Stepwise mutation of an antibody Fv against a bacterial DUF1905 domain-containing protein

A strand phenylalanine, flanked by isoleucine and proline, is the most distinctive residue of this site on a bacterial DUF1905 domain-containing protein. A polar, lysine-bearing loop forms much of the rest. Every structure and every binding outcome described here is predicted by computation, not measured.

Target: VLKMPQVVCSVGEIFPGMHCLWVPDETVNSFGKQKRVIATAAKLQWHCAFNKSKTHGYYIYLNKEKFKELNLKNGSKIKIDFKADTTDLQ

Starting Fv: VH: EVQLQQSGAELVRPGALVKLSCKASGFSITSFGMHWVKQRPEQGLEWIGWIHLRKGKIIYDPRFRGKASITADTSSNTAYLQLSSLTSEDAAVYYCATGSEHDRTIGAYWGQGTTLTVSA VL: DIQMTQSPSSLFASLGGKVTITCKASQDIDEDLAWFQHKPGKGPRLLIHYTDNLMPGIPSRFSGSGSGRDYSFSISNLEPEDIATYYCLQDYDGVTFGGGTKLEIK

Structure prediction before any mutation:
Amino acid sequence: VLKMPQVVCSVGEIFPGMHCLWVPDETVNSFGKQKRVIATAAKLQWHCAFNKSKTHGYYIYLNKEKFKELNLKNGSKIKIDFKADTTDLQ
Amino acid sequence: EVQLQQSGAELVRPGALVKLSCKASGFSITSFGMHWVKQRPEQGLEWIGWIHLRKGKIIYDPRFRGKASITADTSSNTAYLQLSSLTSEDAAVYYCATGSEHDRTIGAYWGQGTTLTVSA
Amino acid sequence: DIQMTQSPSSLFASLGGKVTITCKASQDIDEDLAWFQHKPGKGPRLLIHYTDNLMPGIPSRFSGSGSGRDYSFSISNLEPEDIATYYCLQDYDGVTFGGGTKLEIK
Repeated sequence: VLKMPQVVCSVGEIFPGMHCLWVPDETVNSFGKQKRVIATAAKLQWHCAFNKSKTHGYYIYLNKEKFKELNLKNGSKIKIDFKADTTDLQ
Repeated sequence: EVQLQQSGAELVRPGALVKLSCKASGFSITSFGMHWVKQRPEQGLEWIGWIHLRKGKIIYDPRFRGKASITADTSSNTAYLQLSSLTSEDAAVYYCATGSEHDRTIGAYWGQGTTLTVSA
Repeated sequence: DIQMTQSPSSLFASLGGKVTITCKASQDIDEDLAWFQHKPGKGPRLLIHYTDNLMPGIPSRFSGSGSGRDYSFSISNLEPEDIATYYCLQDYDGVTFGGGTKLEIK
């Protein structure tokens, strides 16, 4: 299996109490118009979507359970694998 | 957990000055900006301005320059809106709202509102 | 000053139904458009920002779309708690709000 580089994302707090992972622009652009993705970090895998910040690029929300389980704090860096989420949009 | 608690209703006379407060809990006001918004039934919602202490910025809508003064106190984690030279046009409900960490995107959380009545 | 024209000013709809609200800006606002819910006696609640970024905790039956000057907001599978007034807001240059849409459910 080809070794694919994981993406380094920074942990942030886009709004009070709402943690996120900042995703490099080049990573998001590589998905074209596909906003829905599956993120994998350590043993966790989840569905999410790229969101655009006006001035700070792209992010995905990180719920409180994943924030805790991944033992993160604001400013942490974490490696994420993204793949397109091709499940049906309703 | 994240809450904005606004001060109680005010009844004031024309020409007076009033200072409204918005106390934040569950986060630091320094790290996220704070917006103030005026609501009158027939005029809708009007943005007054925004303060972000970490960025050292205070921005007002031009229509409120000279009328409104926005300040904040990090020790009490409270933002303030001061309104001067009050007239009947200032009678309204005033809301505070959080911003985002990086820009002035108006906010996920809003206070409950403070009613200001101006009576001769 | 950027004016936001929100339509309609009021709506009546049935439980389980779908409604759509629109906002038109007086100029291109580069998708800097948010949607808020406001119920009497409570502060407004942000539902969607930057056109289609659904806030955490907001049900997926809420959605937004648009570009340039033209934006829309929809609620599907209407529930009683959706009775409220809805506002759009631009923050591209200053901040201005739409006139609001009062939603009532029969």

Binder residues carry H: (heavy chain) or L: (light chain), target residues have no prefix, and numbering is sequential along each chain. Initially, CDR-H1 and CDR-H3 lie against F15 and P16, while CDR-H3 and the light chain share the N51–H56 loop. Each round mutates the working design, the best so far, and is compared with it.

1. H:H102→Y + L:Y92→K is predicted to strengthen binding. In CDR-H3, tyrosine keeps the histidine's packing against W22 and H56, reaches I14 and hydrogen-bonds to W22. Position L:92, in CDR-L3, only grazes K54 before and after. The larger ring is the likelier contributor, although the mutations are not separated. Both enter the working design.

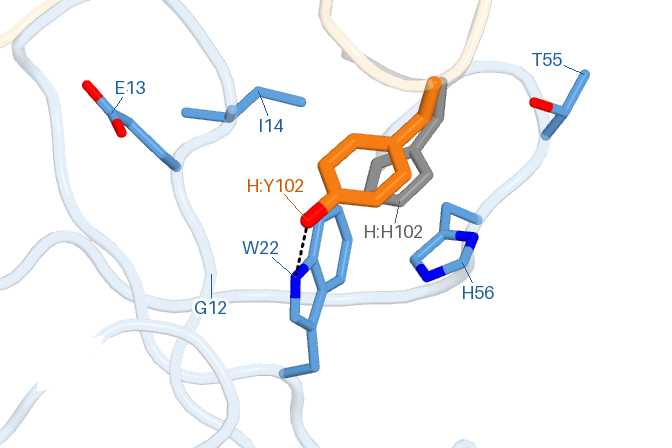
H:H102→Y near target I14, W22 and H56, with the old side chain gray, the new one orange and target residues blue. In every panel, a dashed line is a polar contact in that particular model; the text follows the consensus of the predictions, so the two can differ.

2. With H:D103→P, computed binding goes down. This CDR-H3 aspartate rests against K54 and T55 and hydrogen-bonds to the side chain and backbone of T55. Proline, lacking both a polar side chain and an amide hydrogen, makes no lasting contact, and H:Y102 shifts from W22 and H56 toward S53–T55. Aspartate stays.

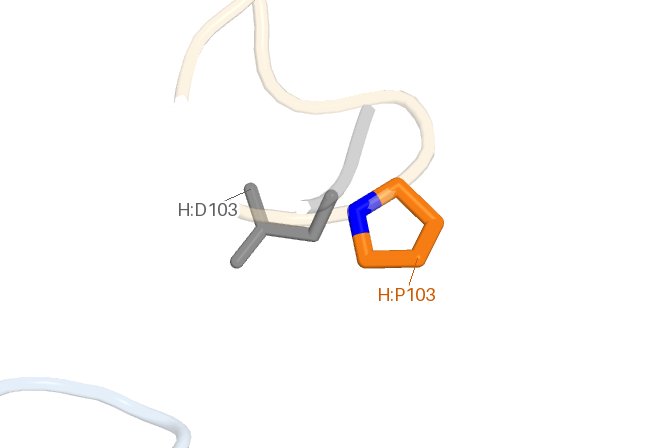
H:D103→P, with the old binder laid onto the new pose and no target residue near enough to draw.

3. H:E101→R + H:A108→G, both in CDR-H3, is superior by the score. Arginine preserves the main-chain hydrogen bond with I14 and adds a salt bridge to acidic E13 and a hydrogen bond to its backbone, which H:Y102 now also engages. Glycine gives up the alanine's contact with M18. Either mutation may contribute, and both are carried forward.

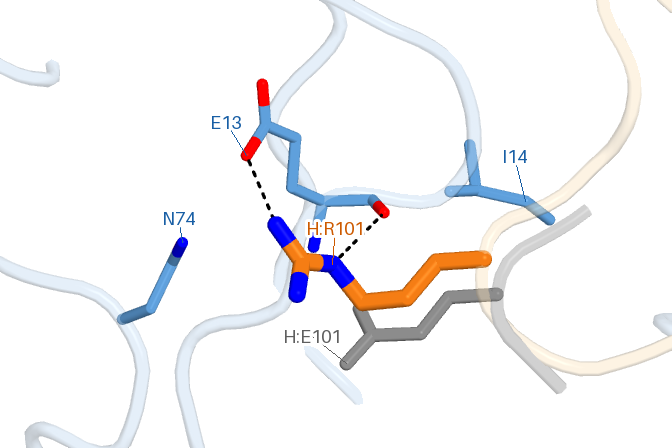
H:E101→R beside target E13, I14 and N74.

4. H:S100→P + L:Y92's replacement lysine changed to arginine (L:K92→R) is predicted to weaken binding greatly. Proline in CDR-H3 lies against I14 and F15 but cannot donate the serine's hydrogen bond to the I14 backbone. Neighbouring contacts with E13, F15 and T55 are also lost, suggesting a distorted loop. Arginine loses the lysine's marginal contact with K54. Neither is kept.

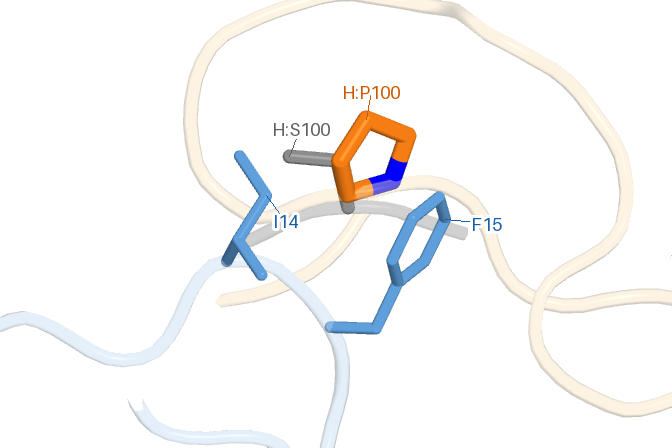
H:S100→P beside target I14 and F15.

5. H:F32→N + L:Y50→S is far inferior by the score. The CDR-H1 phenylalanine covers E13, F15 and P16, whereas asparagine reaches only P16. The CDR-L2 tyrosine lies along K52 and K54, whereas serine merely brushes K52. Lost aromatic packing probably explains the decline, with each ring's share unknown. Both rings stay.

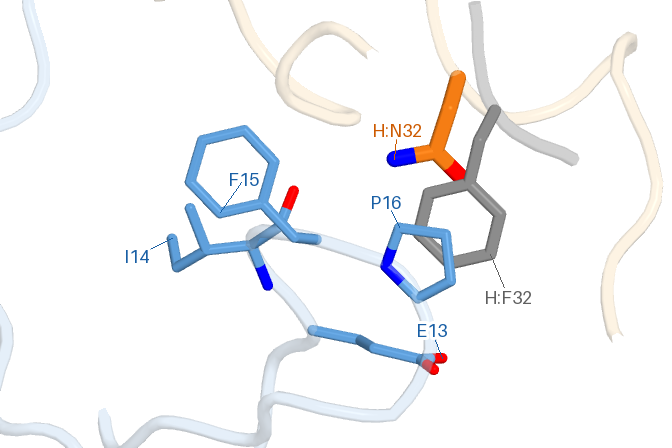
H:F32→N against target E13, I14, F15 and P16.

6. H:D103→A is predicted to weaken binding. Alanine loses the packing on K54 and the hydrogen bond to T55, with other contacts unchanged. Together with round 2, this suggests that the polar target loop favors the carboxylate itself, which is retained.

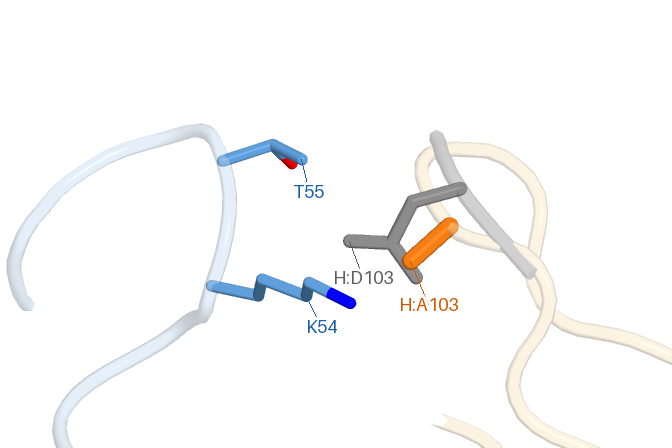
H:D103→A near target K54 and T55.

7. With H:G99→E, computed binding goes up. Both residues make only glancing target contact from CDR-H3, so direct interactions do not explain the gain. The loop may settle differently: H:S100 trades its I14 hydrogen bond for packing, the H:Y102 backbone bonds to T55, and H:D103 bonds to S53, although H:T98 leaves P16 and L:H49 leaves F15. Glutamate joins the working design.

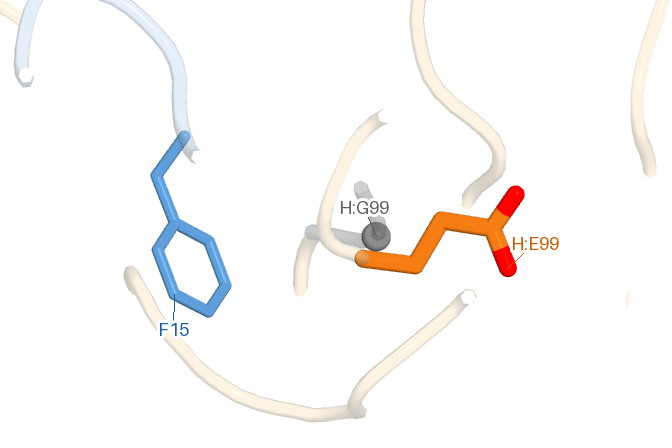
H:G99→E near target F15.

8. H:F27→I + L:Y50→W is far inferior by the score. Beforehand, the CDR-H1 phenylalanine rests on P16 and the tyrosine on K52 and K54. The mutant cannot be placed reliably on the target, so its contacts offer no explanation. Both mutations are discarded.

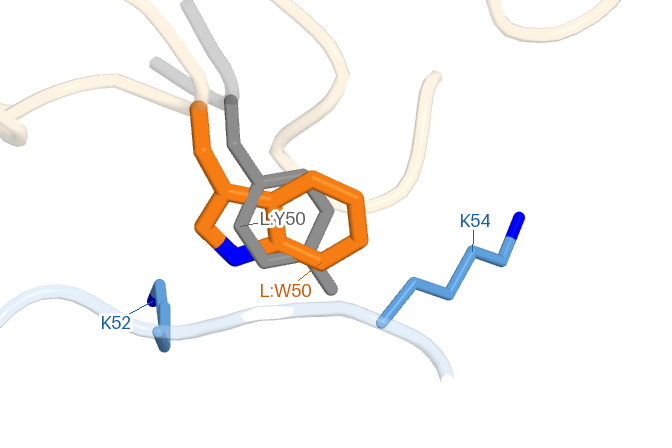
L:Y50→W with target K52 and K54.

9. H:Y102→Q + H:Y109→V leaves computed binding about level. Glutamine keeps the contacts with W22, T55 and H56 but loses E13 and I14. Valine, at the end of CDR-H3, gives up the tyrosine's hold on P16 and M18. Renewed contacts of H:T98 with P16 and framework L:H49 with F15 and Y59 may compensate. The working design keeps both tyrosines.

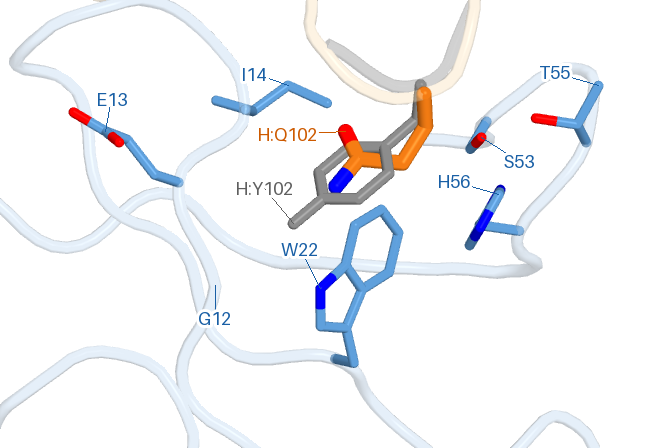
H:Y102→Q among target E13, I14, W22, T55 and H56.

10. With L:N53→F, computed binding goes down sharply. The CDR-L2 asparagine sits against N51 and hydrogen-bonds to the K52 backbone. Phenylalanine spreads over K35, F50, N51 and K52 but loses that bond, while CDR-H3 sheds contacts with E13, I14 and K54. Broader packing apparently cannot replace the small amide's fit, and asparagine stays.

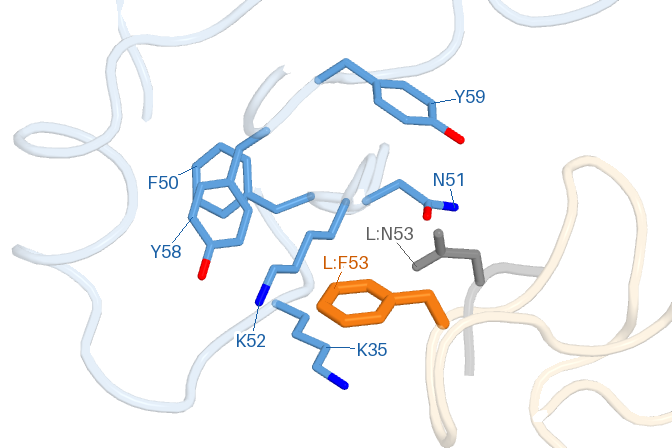
L:N53→F among target K35, F50, N51 and K52.

11. L:N53→E is predicted to weaken binding greatly. Glutamate retains both the N51 packing and the bond to the K52 backbone, so the contacts do not account for the result. Its extra length, or its charge beside L:D52, may be unfavorable. It is not kept.

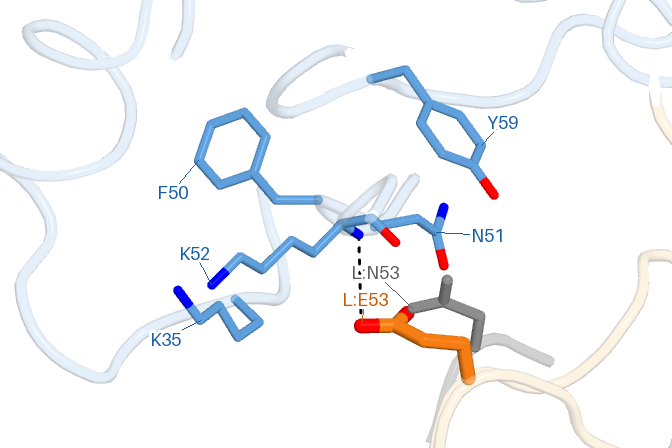
L:N53→E near target K35, N51 and K52.

12. H:S100→W + L:N53→P is far inferior by the score. Tryptophan extends beyond I14 and F15 to Y59 and Y61, but H:T105 loses F15 and H:Y109 loses M18, possibly through crowding. Proline still meets N51 but forfeits the bond to the K52 backbone. Either could be responsible, and both are dropped.

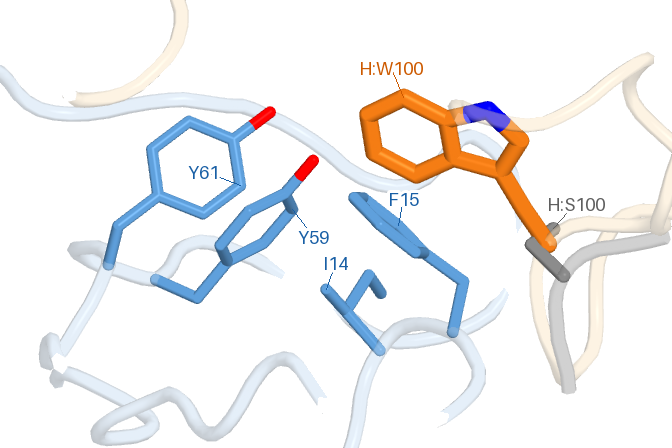
H:S100→W among target I14, F15, Y59 and Y61.

13. H:R101→N is roughly equivalent by the score. Asparagine loses the E13 salt bridge but preserves the hydrogen bonds to the E13 and I14 backbone. The positive charge introduced in round 3 therefore appears dispensable when those bonds persist. Arginine remains in the working design.

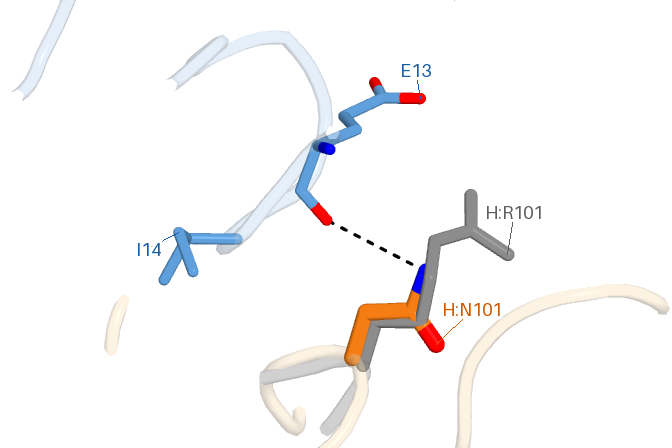
H:R101→N beside target E13 and I14.

14. With H:E99→G + H:Y102→T, computed binding goes down steeply. Threonine keeps W22, T55 and H56 but loses E13 and I14, as glutamine does in round 9. Glycine only skims F15 and P16, yet H:D103 loses S53 and a backbone hydrogen bond to K54. Round 7 suggests that removing glutamate contributes, though threonine may add to the cost. Neither is adopted.

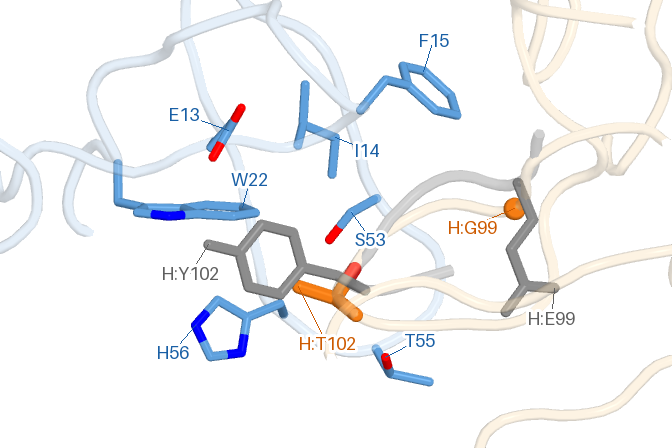
H:E99→G + H:Y102→T with target E13, I14, F15, W22 and H56.

15. H:T98→N + L:D91→E is predicted to leave binding essentially unchanged. At the base of CDR-H3, asparagine lies against F15, which threonine only grazes. In CDR-L3, either acid stays at the fringe of K54. The added packing brings no evident net benefit, and the working design stands.

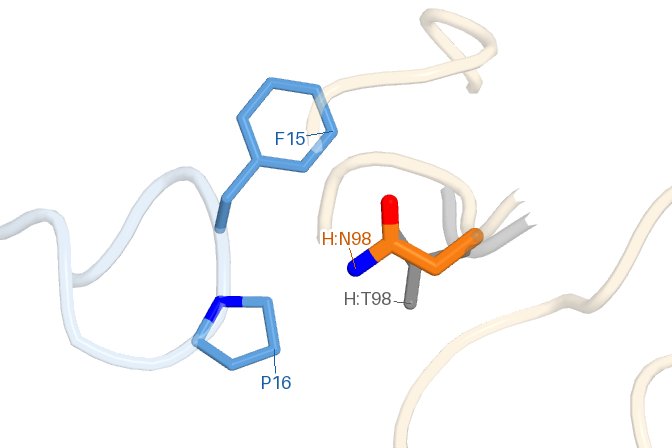
H:T98→N near target F15 and P16.

16. H:S28→T + H:G108→A is inferior by the score. Neither residue at H:28, in CDR-H1, engages the target steadily. Alanine presses on F15, which glycine scarcely meets, and H:T98 and L:H49 regain contacts, but H:S100 loses I14 and H:Y102 loses E13. The methyl group may displace CDR-H3, although its effect is not isolated. Both mutations are discarded.

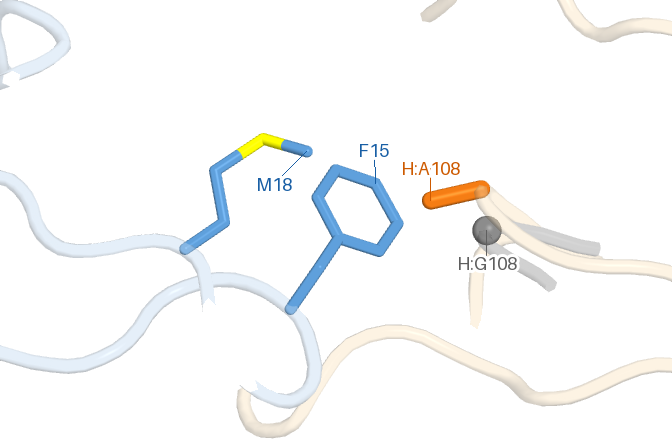
H:G108→A near target F15 and M18.

The best design overall is the one reached in round 7, carrying H:G99→E + H:E101→R + H:H102→Y + H:A108→G + L:Y92→K. It is far superior to the start by the score, and its interface is predicted with moderate confidence.

Final Fv: VH: EVQLQQSGAELVRPGALVKLSCKASGFSITSFGMHWVKQRPEQGLEWIGWIHLRKGKIIYDPRFRGKASITADTSSNTAYLQLSSLTSEDAAVYYCATESRYDRTIGGYWGQGTTLTVSA VL: DIQMTQSPSSLFASLGGKVTITCKASQDIDEDLAWFQHKPGKGPRLLIHYTDNLMPGIPSRFSGSGSGRDYSFSISNLEPEDIATYYCLQDKDGVTFGGGTKLEIK

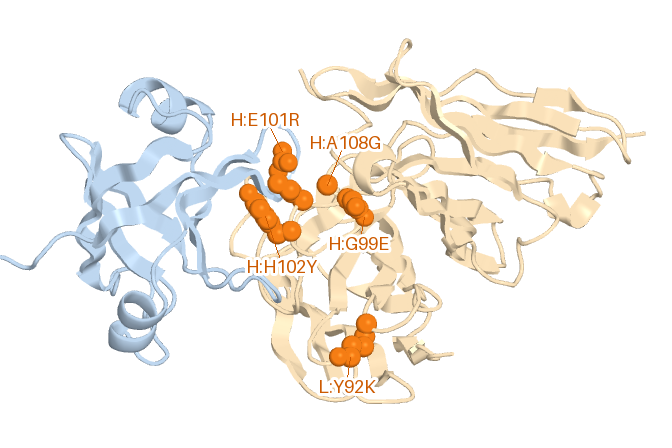
The final complex, with the target pale blue, the binder pale orange and side chains that differ from the start as orange spheres.

Against this target, the predictions favor aromatic cover from H:F32 over F15 and P16 and from L:Y50 along K52 and K54, although these rings are tested only in paired mutations. CDR-H3 links the strand to the polar loop. Here the predictions favor aspartate at H:103 for S53–T55, arginine or asparagine at H:101 for the E13–I14 backbone, and glutamate at H:99, apparently as indirect support. Tyrosine at H:102 suits W22 and H56, with glutamine tolerated in one pairing. Small residues, serine at H:100 and glycine at H:108, appear to suit the space around F15, and asparagine is strongly preferred at L:53, against N51 and K52.

The predictions disfavor proline at the positions tried, bulk at H:100, alanine at H:103, and phenylalanine or glutamate at L:53. A side chain that touches more of this target does not necessarily improve computed binding.